# A nanobody against a PqqD family protein

A phenylalanine on a short helix marks this site on the target, a PqqD family protein from Bacillota. Around it lie a strand and a longer helix bearing acidic side chains. The binder is a nanobody, numbered sequentially rather than by an antibody scheme. Every structure and outcome here comes from prediction, not from the lab.

Target sequence: MASKKLELKDRIIRREDISTTIIDGELGMMSEEKGKYYTLDFIGTRVWELIEQPMTVDELIVLLMKEYEVDRLTCEVDLLELLNKLLKEELIKMAEA

Starting nanobody: QVQLQESGGGLVQPGGSLRLSCAASGSLAGARTLGWYRQAPGKQREQVATISKYGIKGYADSVKGRFTISRDNAKNTVYLQMNSLKPEDTAVYYCNAEFGEELEPPTDSWGQGTQVTVSS

All substitutions are in the binder. Each candidate is built on the running best, initially the starting nanobody, and compared with it.

## The strand and the acidic helix

Is E104Q likely to hurt the interaction with the target? No, predicted binding stays about the same. Binder residue 104, in CDR3, hydrogen-bonds to the target's Thr39 through its own backbone, which glutamine offers just as glutamate does. The starting design stays.

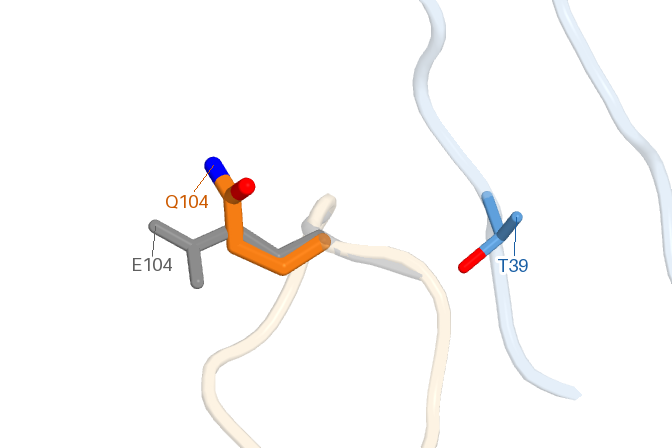
E104Q beside Thr39, with the old side chain gray, the new one orange and target residues blue. These views use one predicted model apiece and draw its polar contacts as dashes; some don't hold up in repeat predictions, and the text doesn't count them.

With Y54L, is binding tightened or loosened? Seemingly neither, as modelled. The binder's Tyr54, in CDR2, rests against the target's Asp78 and hydrogen-bonds to Glu81. Leucine keeps only the first contact, so that hydrogen bond appears to be worth little. Leucine is not adopted.

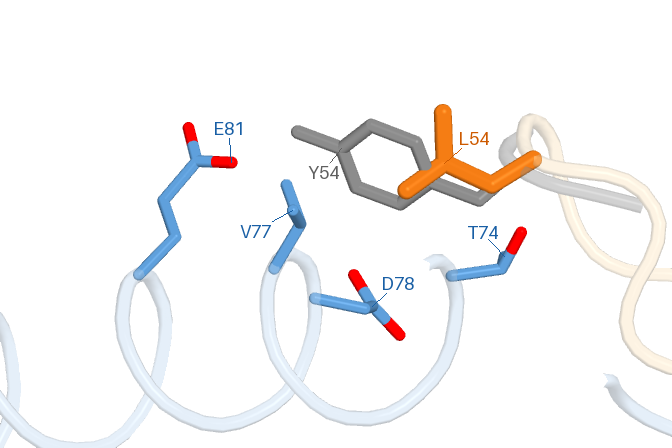
Y54L near the target's Asp78 and Glu81.

Is Y54R deleterious to binding? No; it is predicted to be advantageous. Arginine lies against the target's Thr74 and Asp78 and forms salt bridges with Asp78 and Glu81. A long, positive side chain probably suits this acidic helix better than a neutral one. This candidate becomes the running best.

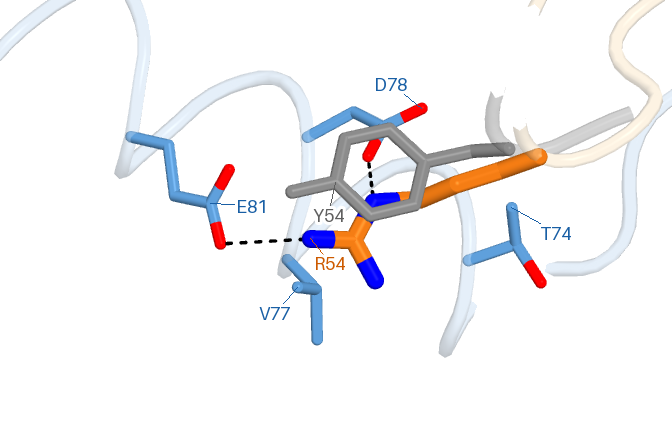
Y54R with the target's Thr74, Asp78 and Glu81.

## Around Phe42 and the neighboring strand

Would I51N+K57R+G58R hurt the interaction? No, predicted binding hardly moves. In CDR2, residue 51 still only grazes the target's Phe42, and Arg57 repeats lysine's backbone hydrogen bond and salt bridge to the target's Glu69. Arg58 adds contact with the target's Phe42 and Tyr68, but the binder's Arg45 loses its salt bridge to the target's Asp24. Gains and losses may cancel, and the set is dropped.

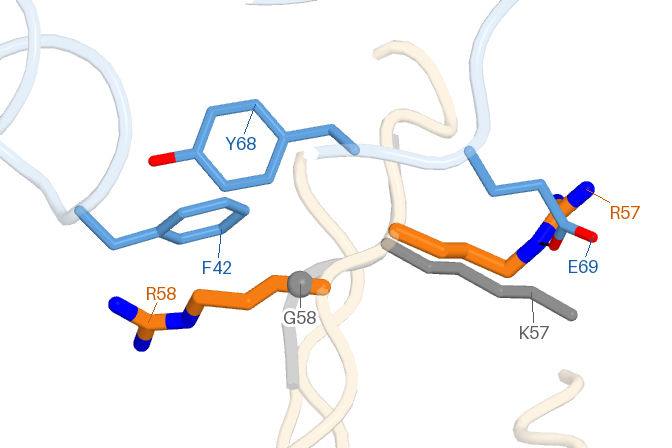
K57R+G58R beside the target's Phe42, Tyr68 and Glu69.

Does E102N tighten or loosen binding? Neither, by the look of the prediction. The binder's Glu102, in CDR3, touches the target's Leu82 and pairs with Lys85. Asparagine instead meets the target's Leu40 and hydrogen-bonds to Asp41, while the binder's Glu101 takes over the salt bridge. The trade seems even, and the running best stands.

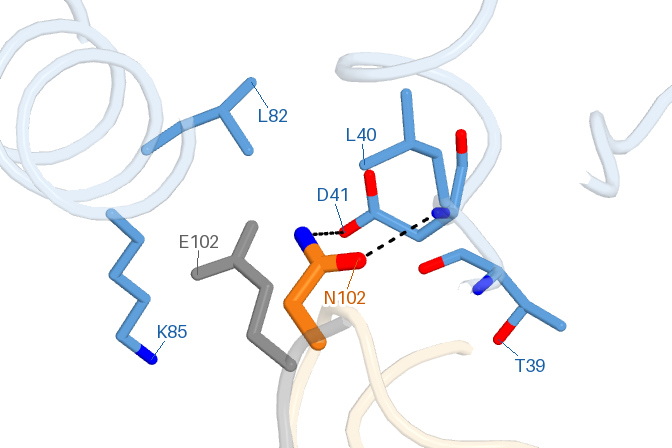
E102N among the target's Leu40, Asp41, Leu82 and Lys85.

Is R32K deleterious? No, it is predicted to be neutral. The binder's Arg32, in CDR1, hydrogen-bonds to the target's Thr39, whereas lysine finds no lasting partner. That bond seems dispensable here, though arginine stays.

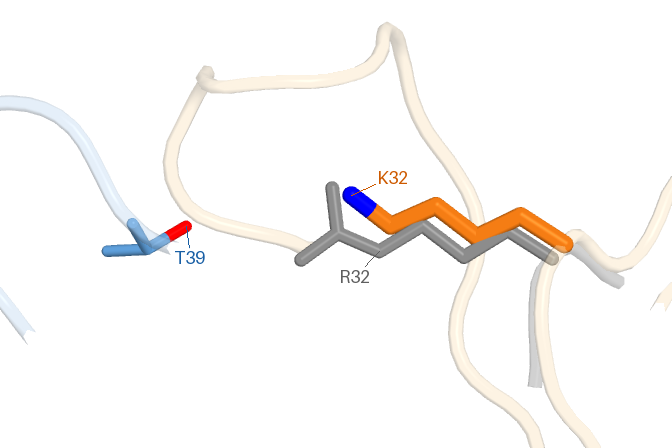
R32K near the target's Thr39.

Is T33S+R54Y+E98D likely to hurt the interaction? Yes, predicted binding suffers greatly. Ser33 loses threonine's contact with the target's Phe42, and Tyr54 gives up the salt bridges to Asp78 and Glu81. Asp98 no longer sits near the target's like-charged Glu26, but the binder also loses salt bridges to Glu69 and Lys85. Reverting position 54 plausibly contributes, although blame cannot be apportioned. The candidate is discarded.

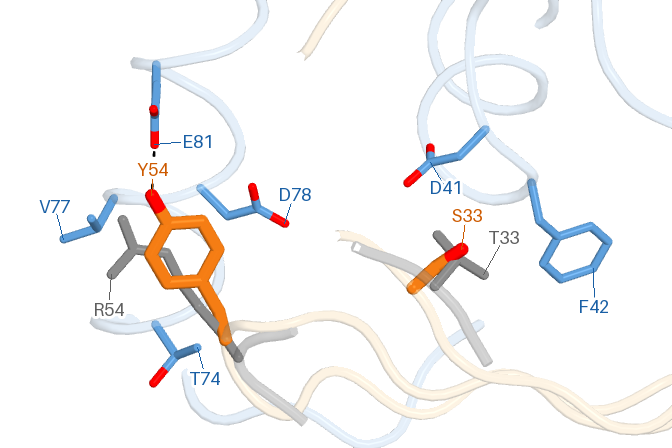
R54Y+T33S with the target's Phe42, Asp78 and Glu81.

## The CDR3 and CDR2 loops

With P106S, is binding tightened or loosened? Tightened, the prediction suggests. The binder's Pro106 sits against the target's Thr39, which serine only brushes. Elsewhere, the binder's Glu102 trades its salt bridge with the target's Lys85 for contact with Leu40 and a hydrogen bond to the backbone of Asp41, and the binder's Arg32 settles against Asp41. Removing a rigid proline may let CDR3 seat itself better. This is the new running best.

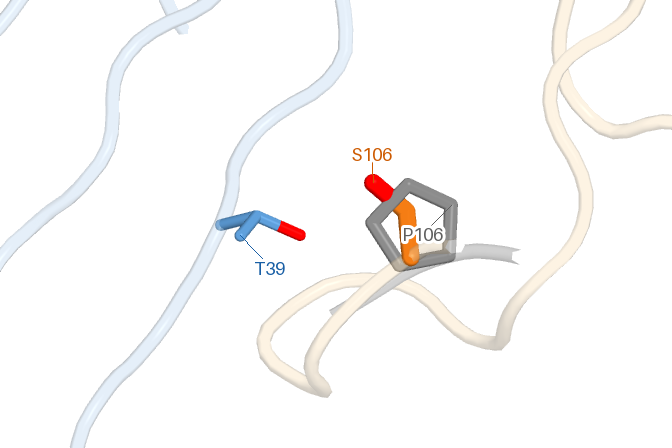
P106S beside the target's Thr39.

Is R54F deleterious? Yes, binding is predicted to weaken. Phenylalanine still touches the target's Asp78 but cannot form arginine's salt bridges to Asp78 and Glu81. Charge again seems to be what this helix rewards, and Arg54 stays.

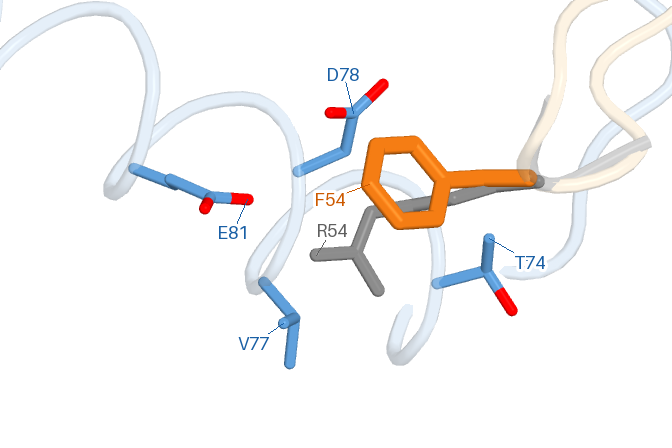
R54F facing the target's Asp78 and Glu81.

Should we expect I51M+S52W+G55N to hurt the interaction? Yes, it likely does. In CDR2, Met51 loses a faint touch on the target's Phe42, and Asn55 only skims the surface. Where Ser52 met just Phe42, tryptophan also reaches the target's Asp41, Ile43, Asp78 and Leu82. New salt bridges appear nearby, but the binder's Ile56 loses the target's Ile43 and Thr74. The large ring may be displacing it, though the three effects are not separated. None is kept.

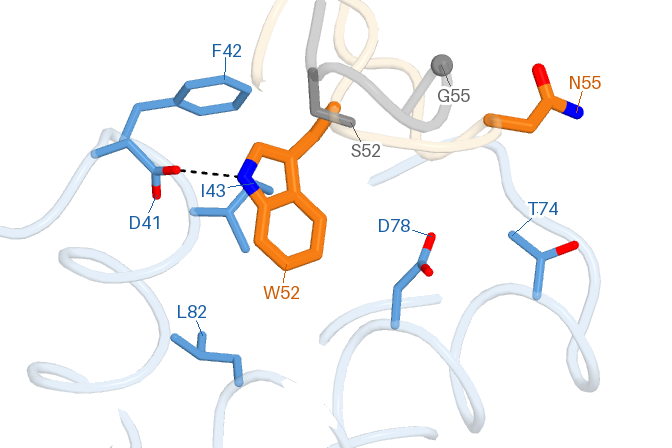
S52W+G55N with the target's Asp41, Phe42, Ile43, Thr74 and Asp78.

## The contacts on Phe42

With T33S alone, is binding tightened or loosened? Seemingly neither, as modelled. This time the binder's Ser33 keeps threonine's contact with the target's Phe42, so the methyl group appears optional in this setting. Threonine remains.

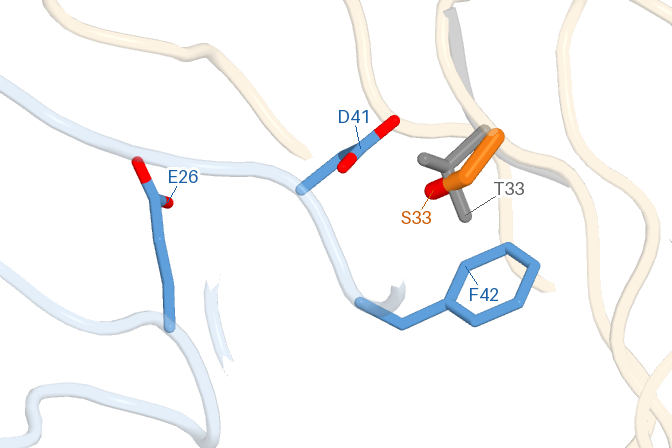
T33S beside the target's Phe42.

Is G58D deleterious? No, its predicted effect is neutral. The binder's Gly58 scarcely reaches the target's Phe42 and Tyr68, while aspartate lies against both. There is apparently room for a side chain, but filling it brings no clear gain, and the running best is unchanged.

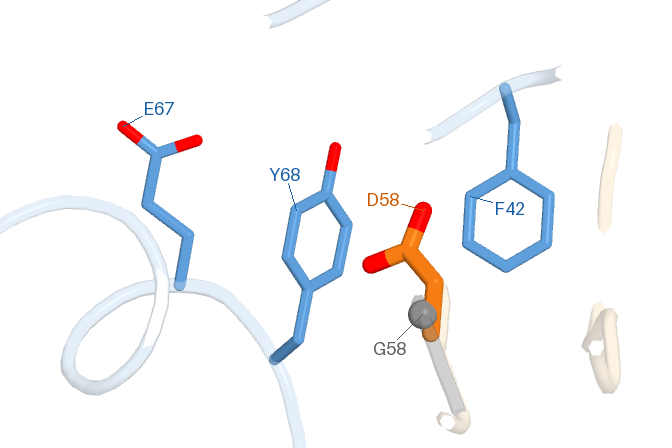
G58D near the target's Phe42 and Tyr68.

Is T33L+P105D+S106R likely to hurt the interaction? Yes, and the predicted loss is large. Leu33 moves from the target's Phe42 to Asp41, and the binder's Thr50 and Ser52 lose Phe42 too. Asp105 gives up proline's light contact with the strand, while Arg106 gains a salt bridge to the target's Glu26 and a hydrogen bond to Thr39. These polar gains seem not to make up for disturbing the cluster around Phe42, though no single substitution can be blamed. The set is dropped.

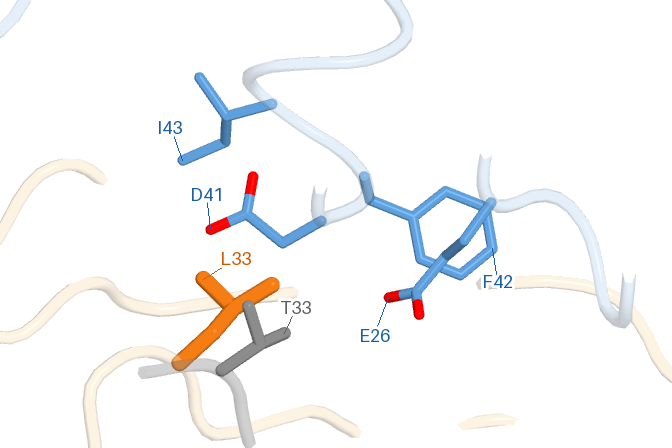
T33L near the target's Asp41 and Phe42.

## From the strand to the helices

On the present running best, does E104Q tighten or loosen binding? Neither, by the look of the prediction. The binder's backbone hydrogen bond to the target's Thr39 again survives the change of side chain. Glutamate stays.

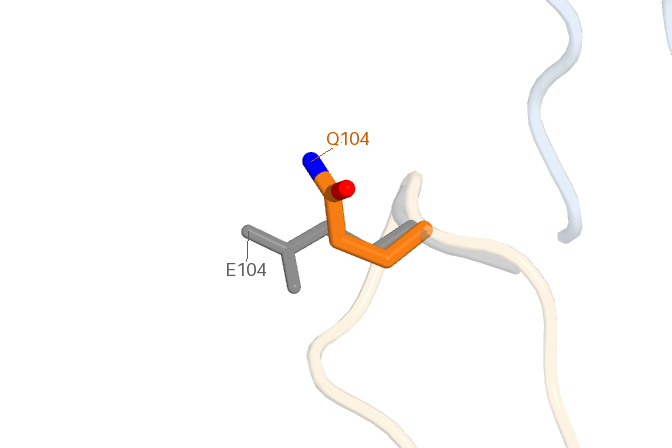
E104Q, with no target residue close enough to be drawn.

Is T50V+G58D+E102N deleterious? No; it is predicted to help. Val50 keeps threonine's contact with the target's Phe42, now with a wholly nonpolar side chain, and Asp58 meets Phe42 and Tyr68. Asn102 removes a negative charge beside the target's Asp41 and adds a hydrogen bond to it. The binder's Leu103 gains the target's Glu89 and Leu91, and its Glu104 adds a backbone-to-backbone bond with Thr39.

G58D was neutral alone, as was E102N on an earlier design, and T50V is untested alone, so the credit belongs to the set. All three are carried forward.

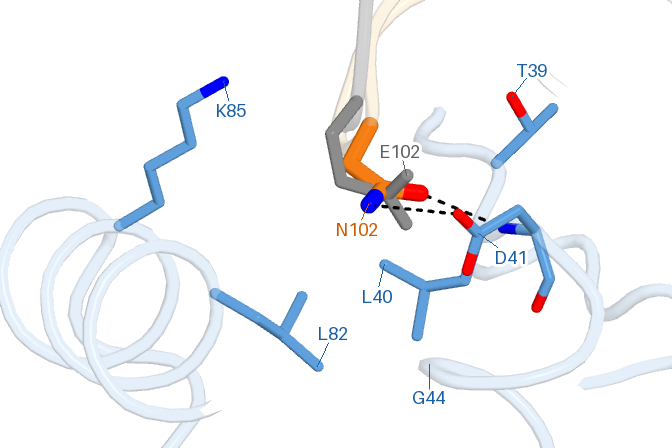
E102N with the target's Leu40, Asp41 and Leu82.

Might S52Y hurt the interaction? Yes, severely, according to the prediction. The binder's Ser52 fits against the target's Phe42, but with tyrosine no reliable binding arrangement emerges, leaving no contacts to interpret. Crowding is a plausible cause, consistent with the earlier tryptophan candidate. Serine stays.

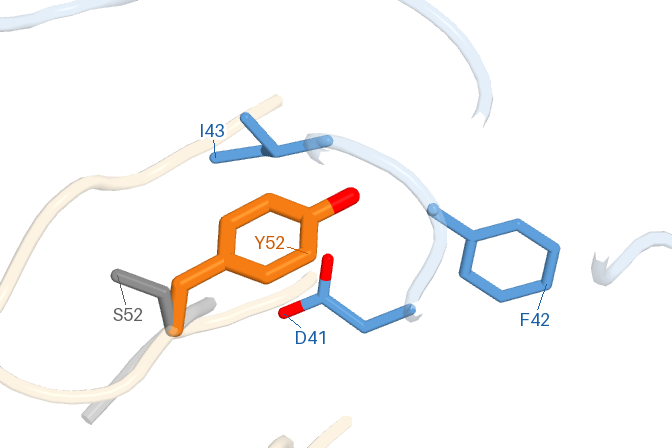
S52Y near the target's Asp41, Phe42 and Ile43.

With T33S+S52T+R54S, is binding tightened or loosened? Loosened, as modelled. The binder's Ser33 and Thr52 both keep contact with the target's Phe42, but Ser54 offers only a hydrogen bond to Asp78 in place of the salt bridges to Asp78 and Glu81. The lost charge is the likeliest cause, although it is not isolated here. The running best stands.

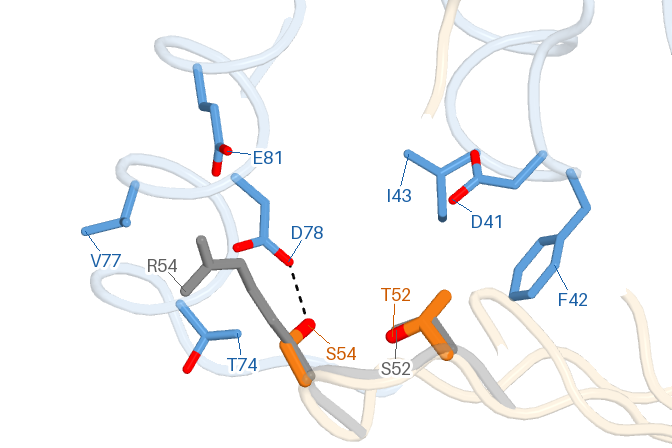
R54S+S52T with the target's Phe42, Asp78 and Glu81.

## What this target wants

The best design overall carries T50V+Y54R+G58D+E102N+P106S. It is predicted to bind far better than the start, with a confidently modelled interface.

Best design: QVQLQESGGGLVQPGGSLRLSCAASGSLAGARTLGWYRQAPGKQREQVAVISKRGIKDYADSVKGRFTISRDNAKNTVYLQMNSLKPEDTAVYYCNAEFGENLEPSTDSWGQGTQVTVSS

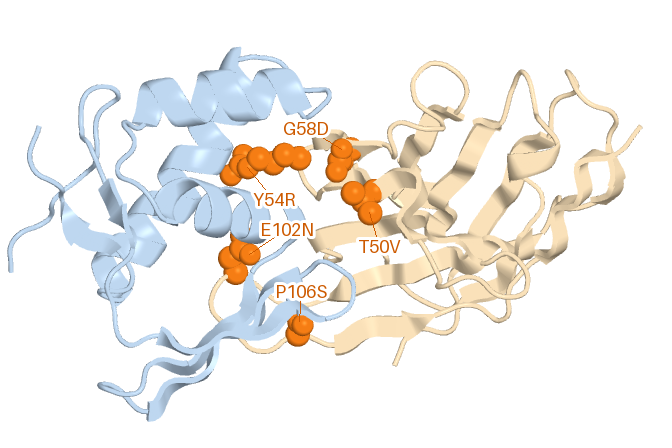
The whole complex, with the target pale blue, the binder pale orange and side chains that differ from the start as orange spheres.

The predictions favor compact side chains around the target's Phe42, here the binder's Thr33, Val50 and Ser52. They favor arginine at binder position 54, where it pairs with the target's Asp78 and Glu81.

Two hydrophobic binder residues, never varied, make broad contacts: Ile56 against the target's Ile43, Tyr68 and Val70, and Leu103 against Tyr38, Leu40, Leu86 and Leu91. Backbone hydrogen bonds join binder residues 103 and 104 to the target's Thr39, and residue 57 to Glu69. In CDR3, the predictions prefer serine to proline at 106 and, in combination with Val50 and Asp58, a neutral asparagine at 102 beside the target's Asp41.

They argue against a large aromatic residue at binder position 52, an uncharged one at 54, and combinations that pull the binder off Phe42, even when new salt bridges come with them.